The target was large ribosomal subunit protein eL33: MEAVISNFRSGRHNQVTNQMILLIDGIDKKEKTKDLMGKKVTWKSPKGKELRGEIIRAHGNKGAVRARFETGMPGQSIGTKVIIK

The starting nanobody, numbered sequentially along its chain, was: QVQLVESGGGMVQPGGSLRLSCAASGFTFSYYADSWVRRAPGKGPEWVSYIWSRNGLRLYADSVKGRFTISRDNAKNTLYLQMNSLKPEDTALYYCARVDMSGSGRSYWGQGTQVTVSS

The predicted pose of the binder on its target:
Amino acid sequence: MEAVISNFRSGRHNQVTNQMILLIDGIDKKEKTKDLMGKKVTWKSPKGKELRGEIIRAHGNKGAVRARFETGMPGQSIGTKVIIK
Amino acid sequence: QVQLVESGGGMVQPGGSLRLSCAASGFTFSYYADSWVRRAPGKGPEWVSYIWSRNGLRLYADSVKGRFTISRDNAKNTLYLQMNSLKPEDTALYYCARVDMSGSGRSYWGQGTQVTVSS
């Protein structure tokens, strides 16, 4: 299952670069995201480094979700593909 | 060969409007996500908006939510960004990008179109 990382974050007082909004292929309604909570996400850098996270909540009503990564995400991850397992 | 070409930039006063266009050609994959990305002077890229090619899901950065609208004309293979209520902080080089969701996940980029919001 594939998704695209967006740059929606609310870090006005600290670095909140480890929470990202995902657009998920084939998921277009909030109701379809119920079974995705807790699923693992993996981003792979161009050099092969893997950063991992987890889907923690629905975002809006059109199937987007918020994922929390174990570490802050690099700027180059925004606008790129991630894998949901 | 794939190509993305942005147009529609220019100078506009605060509070004004512009519509950016991004013409796509040469792409062979049918699953993709399109986006607008901007780079303000001295800053890194900021993803502004996304649209999924199939389901029409749209997402916006908080800084542009309610002011910008992303859309797509599939018959013309063209992506649009309608920008209303423009502010000086919207000044940036605006790029369109396409992500191959059916293959390697590569992103393809245009050369950008300049938007300047100044009185």
């Amino acid at each position: 299952m594939e998704a695209v990382i967006s740059n929606f974050r609310s870090g006005r007082h600290n670095q909140v670069t480890n929470q990202m909004i995902l657009l998920i292929d084939g998921i277009d309604k909030k109701e379809k995201t119920k079974d995705l909570m807790g699923k693992k996400v993996t981003w792979k850098s161009p050099k092969g480094k893997e950063l991992r996270g987890e889907i923690i909540r629905a975002h809006g009503n059109k199937g987007a979700v918020r994922a929390r990564f174990e570490t802050g995400m690099p700027g180059q991850s925004i606008g790129t593909k991630v894998i949901i397992k | 060969q794939v190509q993305l070409v942005e147009s529609g930039g220019g100078m506009v006063q605060p509070g004004g409007s512009l519509r950016l266009s991004c013409a796509a050609s040469g792409f062979t994959f049918s699953y993709y996500a399109d986006s607008w990305v901007r780079r303000a002077p001295g800053k890194g890229p900021e993803w502004v908006s996304y649209i999924w090619s199939r389901n029409g899901l749209r997402l916006y950065a908080d800084s542009v939510k309610g002011r910008f609208t992303i859309s797509r004309d599939n018959a013309k293979n063209t992506l649009y960004l309608q920008m209303n209520s423009l502010k000086p902080e919207d000044t940036a080089l605006y790029y369109c990008a396409r992500v191959d969701m059916s293959g390697s996940g590569r992103s393809y980029w245009g050369q950008g179109t300049q938007v300047t919001v100044s009185s």

All structures and binding changes came from a computational model assessing predicted interfaces, and none was measured.

The first candidate changed binder glycine 103 to tyrosine, serine 104 to leucine and glycine 105 to lysine, all in CDR3. Its predicted binding strength shrank. Neither it nor the starting design could be placed reliably on the target, so no contacts explained the difference. The starting design remained the reference, the best design so far.

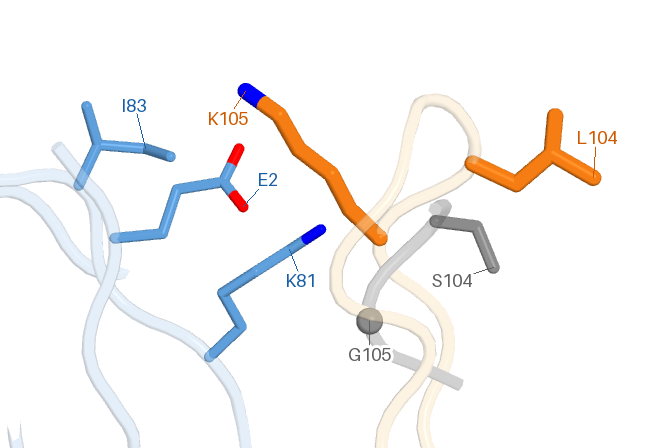
Serine 104 to leucine and glycine 105 to lysine, with old side chains gray, new ones orange, and target Glu2, Lys81 and Ile83 blue. Dashes in these pictures mark polar contacts in a single prediction; only those that persist from model to model count as bonds in the text.

The next candidate combined leucine 59 to valine in CDR2 with glycine 105 to asparagine and serine 107 to isoleucine in CDR3. The result was a large predicted gain over the reference. A defined binding mode emerged, with Val59 against target Leu23 and Ile107 against target Thr80. Asn105 rested on target Lys81 and hydrogen-bonded to the target backbone at Lys44 and Lys81, a role suited to an amide that can both donate and accept such bonds. The comparison did not separate the three substitutions, and all were carried forward.

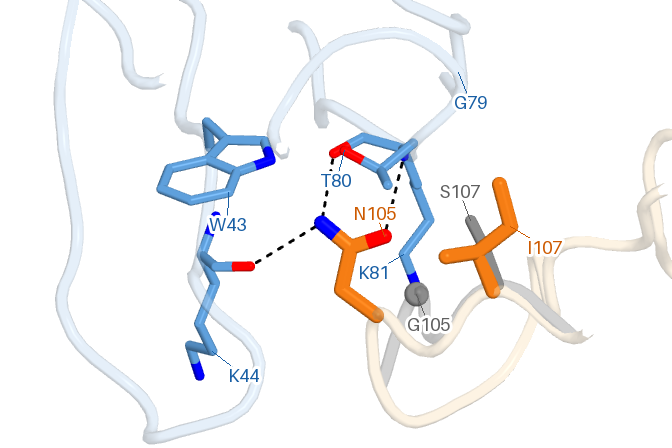
Glycine 105 to asparagine and serine 107 to isoleucine near target Lys44, Thr80 and Lys81, with the old binder overlaid on the new pose.

With tyrosine 50 to isoleucine in CDR2 and asparagine 105 to tryptophan, the complex was modelled as far less tight than the reference. Tyr50 had contacted target Val4, Ser6 and Leu23 and hydrogen-bonded to the backbone of Ile5. The candidate thus replaced two side chains that gripped the target backbone, and it had no dependable placement.

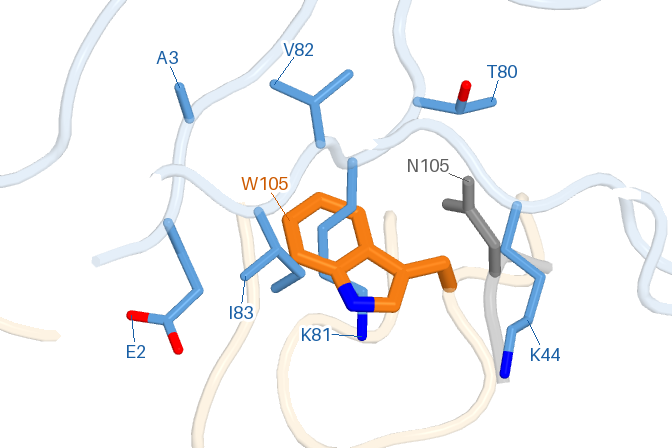
Asparagine 105 to tryptophan, overlaid on the earlier pose near target Lys44 and Lys81.

For valine 99 to glutamate in CDR3, predicted binding strength fell sharply. Val99 had only grazed target Val4, Gly79, Thr80 and Lys81, yet the defined binding mode disappeared. A longer, charged side chain was probably hard to accommodate there, despite the nearby lysine.

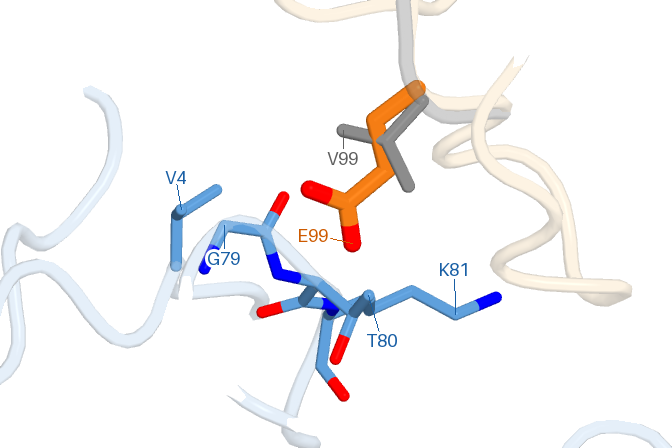
Valine 99 to glutamate, overlaid on the earlier pose near target Val4, Gly79, Thr80 and Lys81.

Tryptophan 52 to valine in CDR2, together with asparagine 105 to tyrosine, gave a large loss in computed binding. Trp52 had covered target Ala3, Val4, Leu23, Ile24 and Asp25, a mostly nonpolar patch that valine was probably too small to span. The candidate could not be positioned reliably, although removing the Asn105 amide could also have been responsible.

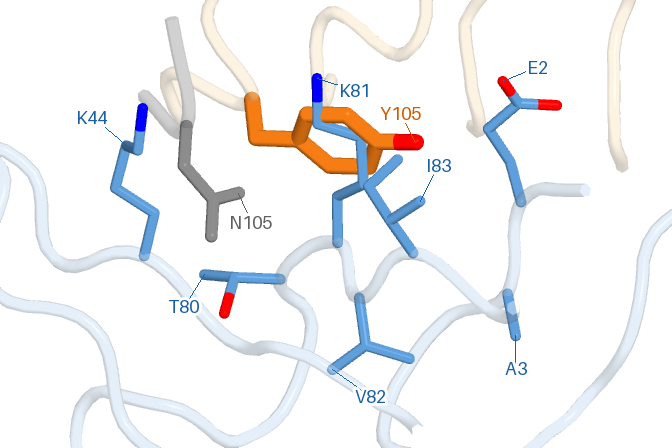
Asparagine 105 to tyrosine, overlaid on the earlier pose near target Lys44 and Lys81.

The candidate carrying only tyrosine 50 to alanine was predicted to bind less tightly than the reference. Ala50 kept none of the ring's contacts, and the binder shifted. Framework Trp47 moved from target Ile78 to Ser6, binder Pro45 met target Gly75 and Ile78, and binder Tyr31 left target Glu2. Bulk at position 50 appeared to help set the binder's orientation.

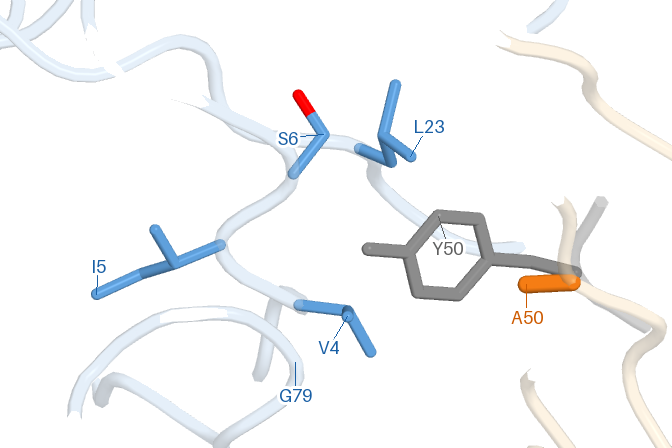
Tyrosine 50 to alanine, with target Val4, Ile5, Ser6 and Leu23.

For tyrosine 50 to tryptophan, predicted binding strength grew. Trp50 lay against target Ser6 and Leu23, giving up tyrosine's contact with Val4 and its hydrogen bond to Ile5. Elsewhere, binder Met101 reached target Ala3 but lost a backbone hydrogen bond to Lys81, and binder Ile107 reached target Gly79. A broad aromatic surface seemed to matter more here than the hydroxyl. This candidate became the reference.

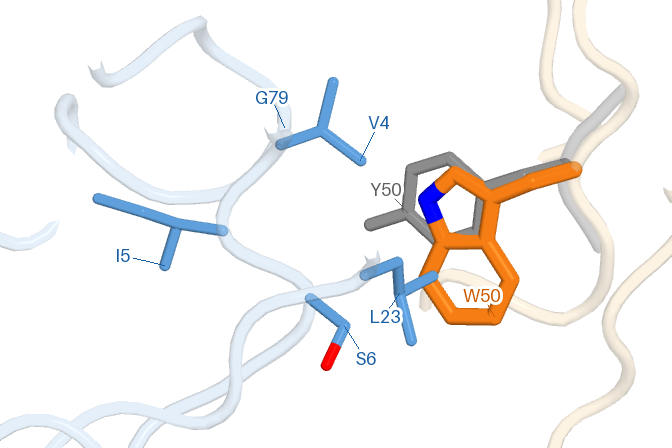
Tyrosine 50 to tryptophan, with target Val4, Ile5, Ser6 and Leu23.

Reverting asparagine 105 to glycine produced a predicted loss relative to the reference. Glycine merely brushed target Lys81, and both hydrogen bonds to the target backbone vanished. Binder Ile107 also lost target Gly79 and Thr80, and binder Tyr31 lost its hydrogen bond to target Glu2. This isolated a contribution from Asn105, which probably anchored the neighbouring stretch of CDR3.

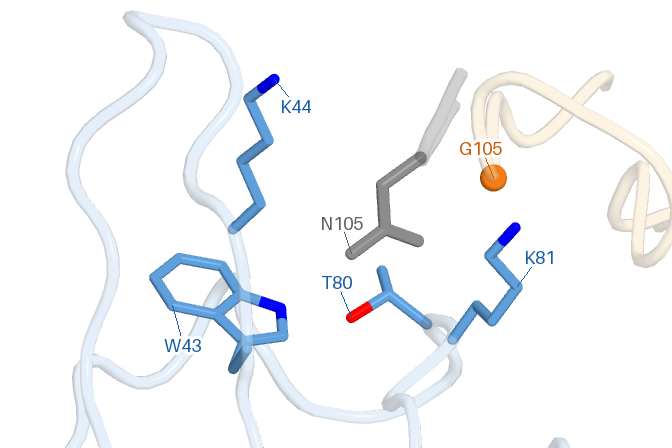
Asparagine 105 to glycine, with target Lys44, Thr80 and Lys81.

With methionine 101 to aspartate in CDR3, the modelled complex was much weaker than the reference. Met101 had lain across target Glu2, Ala3, Val4 and Lys81, whereas the candidate had no settled orientation. Aspartate offered little nonpolar surface and may have been repelled by target Glu2.

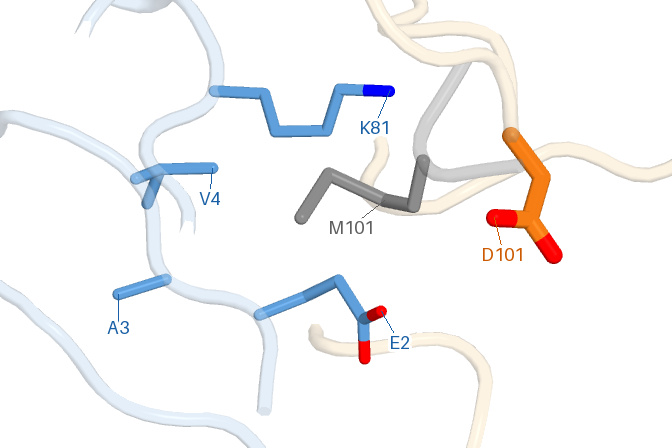
Methionine 101 to aspartate, overlaid on the earlier pose near target Glu2, Val4 and Lys81.

Another candidate joined arginine 54 to tyrosine and leucine 57 to serine, both in CDR2, with asparagine 105 to tyrosine. Expected binding strength dropped steeply. Arg54 had made only marginal contact with target Asp25, while Leu57 had rested on target Gly26 and Asp28. Losing that packing along with the Asn105 hydrogen bonds was a plausible cause, but no reliable complex was available to show it.

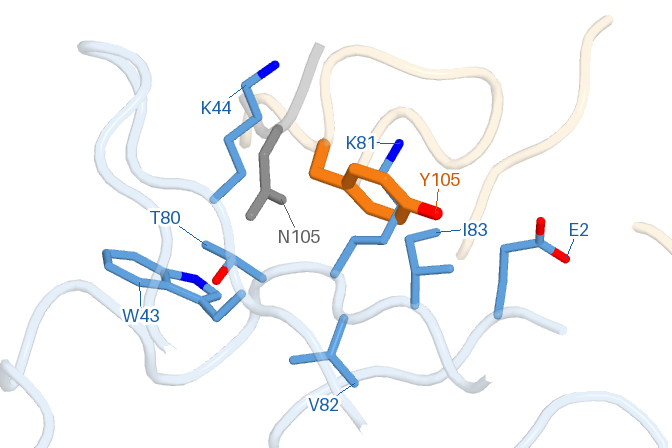
Asparagine 105 to tyrosine, overlaid on the earlier pose near target Trp43, Lys44 and Lys81.

Methionine 101 to lysine resulted in a large predicted loss. Methionine's packing across target Glu2 to Val4 again gave way to an uncertain placement. Lysine had comparable reach but would have brought a positive charge near target Lys81. Since both charges fared badly, the site appeared to prefer a neutral, hydrophobic side chain.

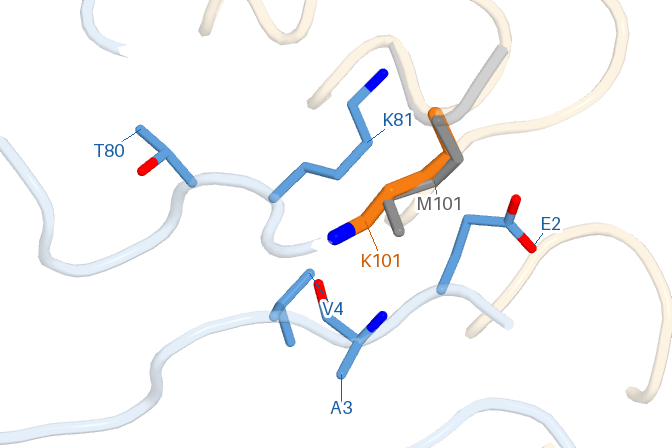
Methionine 101 to lysine, overlaid on the earlier pose near target Glu2, Val4 and Lys81.

The candidate with valine 99 to leucine, methionine 101 to tyrosine and serine 102 to glutamate was computed to bind far less tightly than the reference. Val99 had contacted target Thr80, and Ser102 had skimmed target Lys81, beside the patch covered by Met101. No clear binding mode remained. Added bulk or charge in CDR3 may have disturbed the fit, but the individual effects were unresolved.

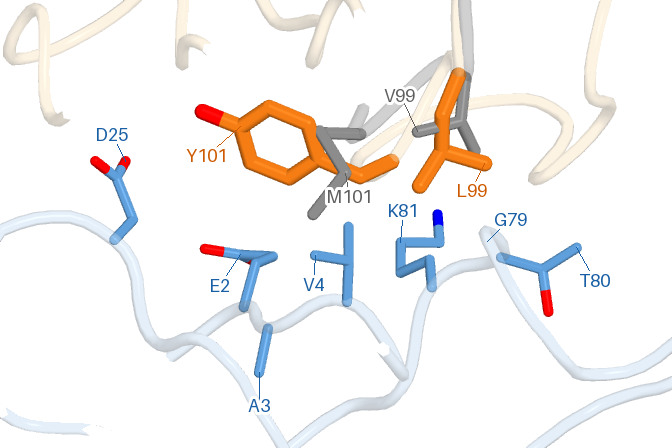
Methionine 101 to tyrosine and valine 99 to leucine, overlaid on the earlier pose near target Val4, Thr80 and Lys81.

For tyrosine 31 to phenylalanine in CDR1, with aspartate 100 to serine and serine 104 to aspartate in CDR3, predicted binding strength shrank greatly. Tyr31 had packed against and hydrogen-bonded to target Glu2 and Asp25, whereas Phe31, lacking the hydroxyl, held no consistent contact. Binder Trp52 also lost target Ala3 and Ile24. Positions 100 and 104 stayed at the fringe of target Lys81, so the contacts pointed to the missing hydroxyl, although no candidate tested it alone.

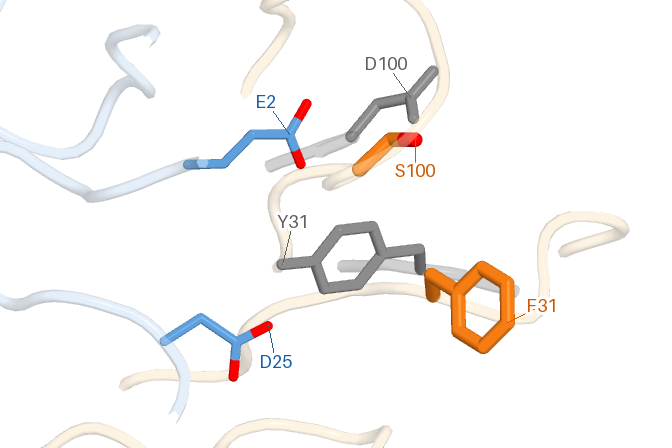
Tyrosine 31 to phenylalanine and aspartate 100 to serine, with target Glu2 and Asp25.

Tryptophan 52 to phenylalanine and asparagine 55 to threonine, both in CDR2, yielded a predicted gain over the reference. The smaller ring kept target Val4 and Asp25, released Ala3 and Ile24, and picked up Leu23. Thr55 preserved asparagine's hydrogen bond to target Asp25 and added packing against Asp25 and Gly26. Binder Arg54 formed a salt bridge with target Glu2, which lost its hydrogen bond to binder Tyr31, and binder Leu57 reached target Asp25. Together, the substitutions seemed to seat CDR2 better on this acidic region, and both were carried forward.

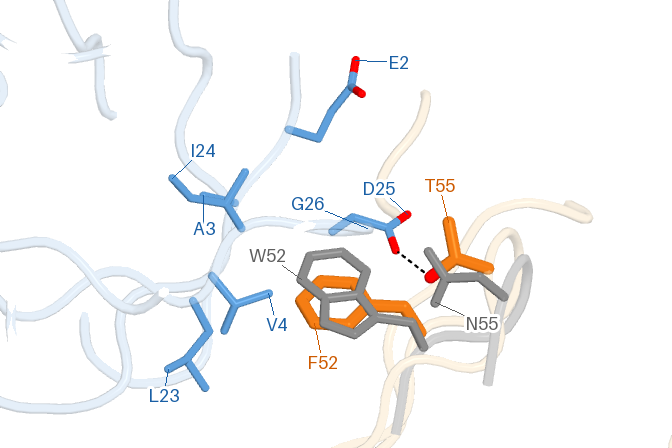
Tryptophan 52 to phenylalanine and asparagine 55 to threonine, with target Val4, Leu23, Asp25 and Gly26.

With methionine 101 to tryptophan, the complex was predicted to be less tight than the reference. Trp101 kept all of methionine's partners and added target Asp25 and a backbone hydrogen bond to target Lys81. Binder Trp50 gained target Val4, and binder Tyr31 regained its hydrogen bond to target Glu2. However, Tyr31 lost its hold on target Asp25, and the Arg54 salt bridge broke. The large ring apparently cost its neighbours more than it contributed.

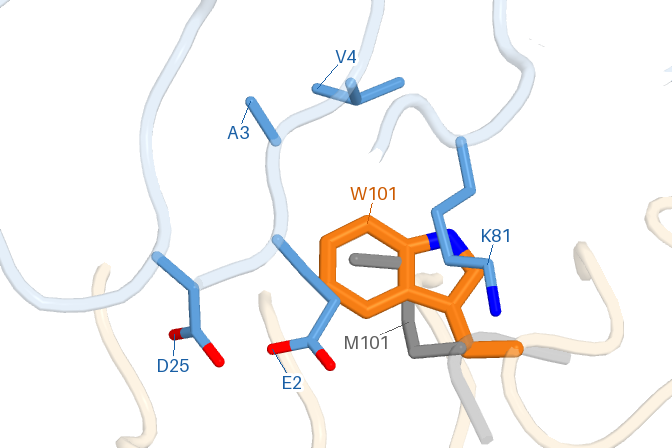
Methionine 101 to tryptophan, with target Glu2, Val4, Asp25 and Lys81.

For asparagine 105 to tyrosine alone, modelled binding strength declined. Tyr105 leaned on target Lys44 but made neither of the amide's hydrogen bonds to the target backbone. The Arg54 salt bridge was also lost, as were the contact of binder Leu57 with target Gly26 and the backbone hydrogen bond of binder Gly103 to target Lys81. As with glycine, the result suggested that this position depended on a compact polar group.

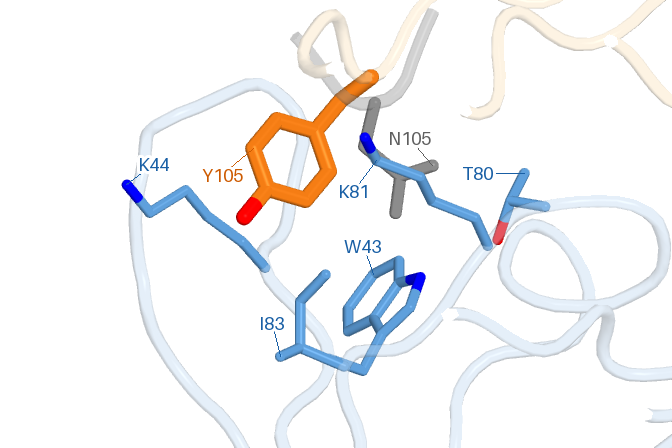
Asparagine 105 to tyrosine, with target Trp43, Lys44 and Lys81.

Pairing phenylalanine 52 to methionine with serine 102 to alanine led to a large loss in predicted binding. Met52 retained target Val4 and Leu23 but not Asp25, while Ala102, like serine, scarcely reached target Lys81. Binder Asp100 gained a backbone hydrogen bond to that lysine, but the Arg54 salt bridge disappeared and binder Leu57 left target Asp25 and Gly26. A rigid ring may have supported CDR2 better than a flexible chain, though an effect of Ala102 could not be excluded.

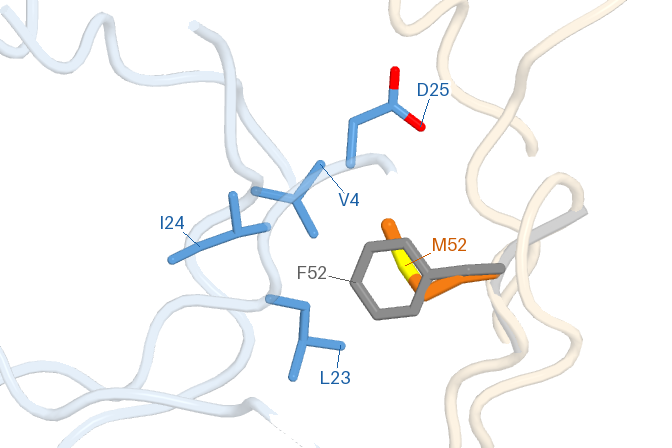
Phenylalanine 52 to methionine near target Val4, Leu23 and Asp25, with the old binder overlaid on the new pose.

The best design overall carried leucine 59 to valine, glycine 105 to asparagine, serine 107 to isoleucine, tyrosine 50 to tryptophan, tryptophan 52 to phenylalanine and asparagine 55 to threonine. It had a confidently modelled interface and was predicted to bind far better than the starting nanobody.

Its sequence was: QVQLVESGGGMVQPGGSLRLSCAASGFTFSYYADSWVRRAPGKGPEWVSWIFSRTGLRVYADSVKGRFTISRDNAKNTLYLQMNSLKPEDTALYYCARVDMSGSNRIYWGQGTQVTVSS

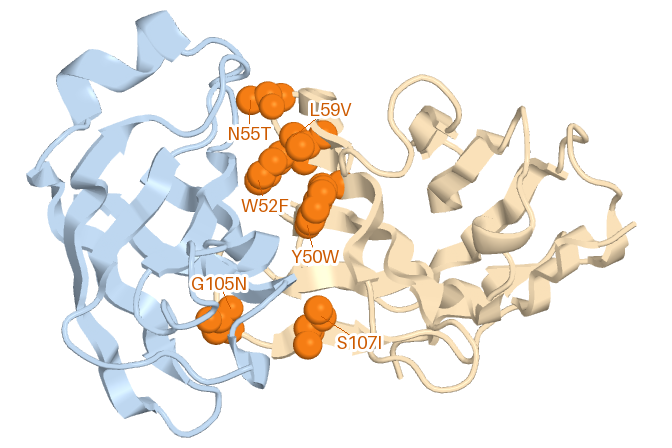
The whole final complex, with the target pale blue, the binder pale orange and side chains that differ from the start as orange spheres.

The predictions favored a binder that covered the target's strands with hydrophobic side chains: aromatic Trp50 and Phe52, with Val59, over target Val4, Ser6 and Leu23, and flexible Met101 across target Glu2 to Val4. Binder Trp47, Val99 and Ile107 extended this cover along target Ile78 to Thr80. Polar contacts flanked this core. On one side, binder Tyr31 and Thr55 hydrogen-bonded to target Asp25, Leu57 lay alongside, and positively charged Arg54 paired with target Glu2. On the other, the amide of binder Asn105 engaged the target backbone at Lys44 and Lys81, and the backbone of binder Gly103 also bonded to that Lys81.

Single substitutions argued against alanine at binder position 50, glutamate at 99, either charge or tryptophan at 101, and glycine or tyrosine at 105. Combined substitutions suggested, less certainly, that removing the hydroxyl at 31 or the aromatic ring at 52 was also best avoided.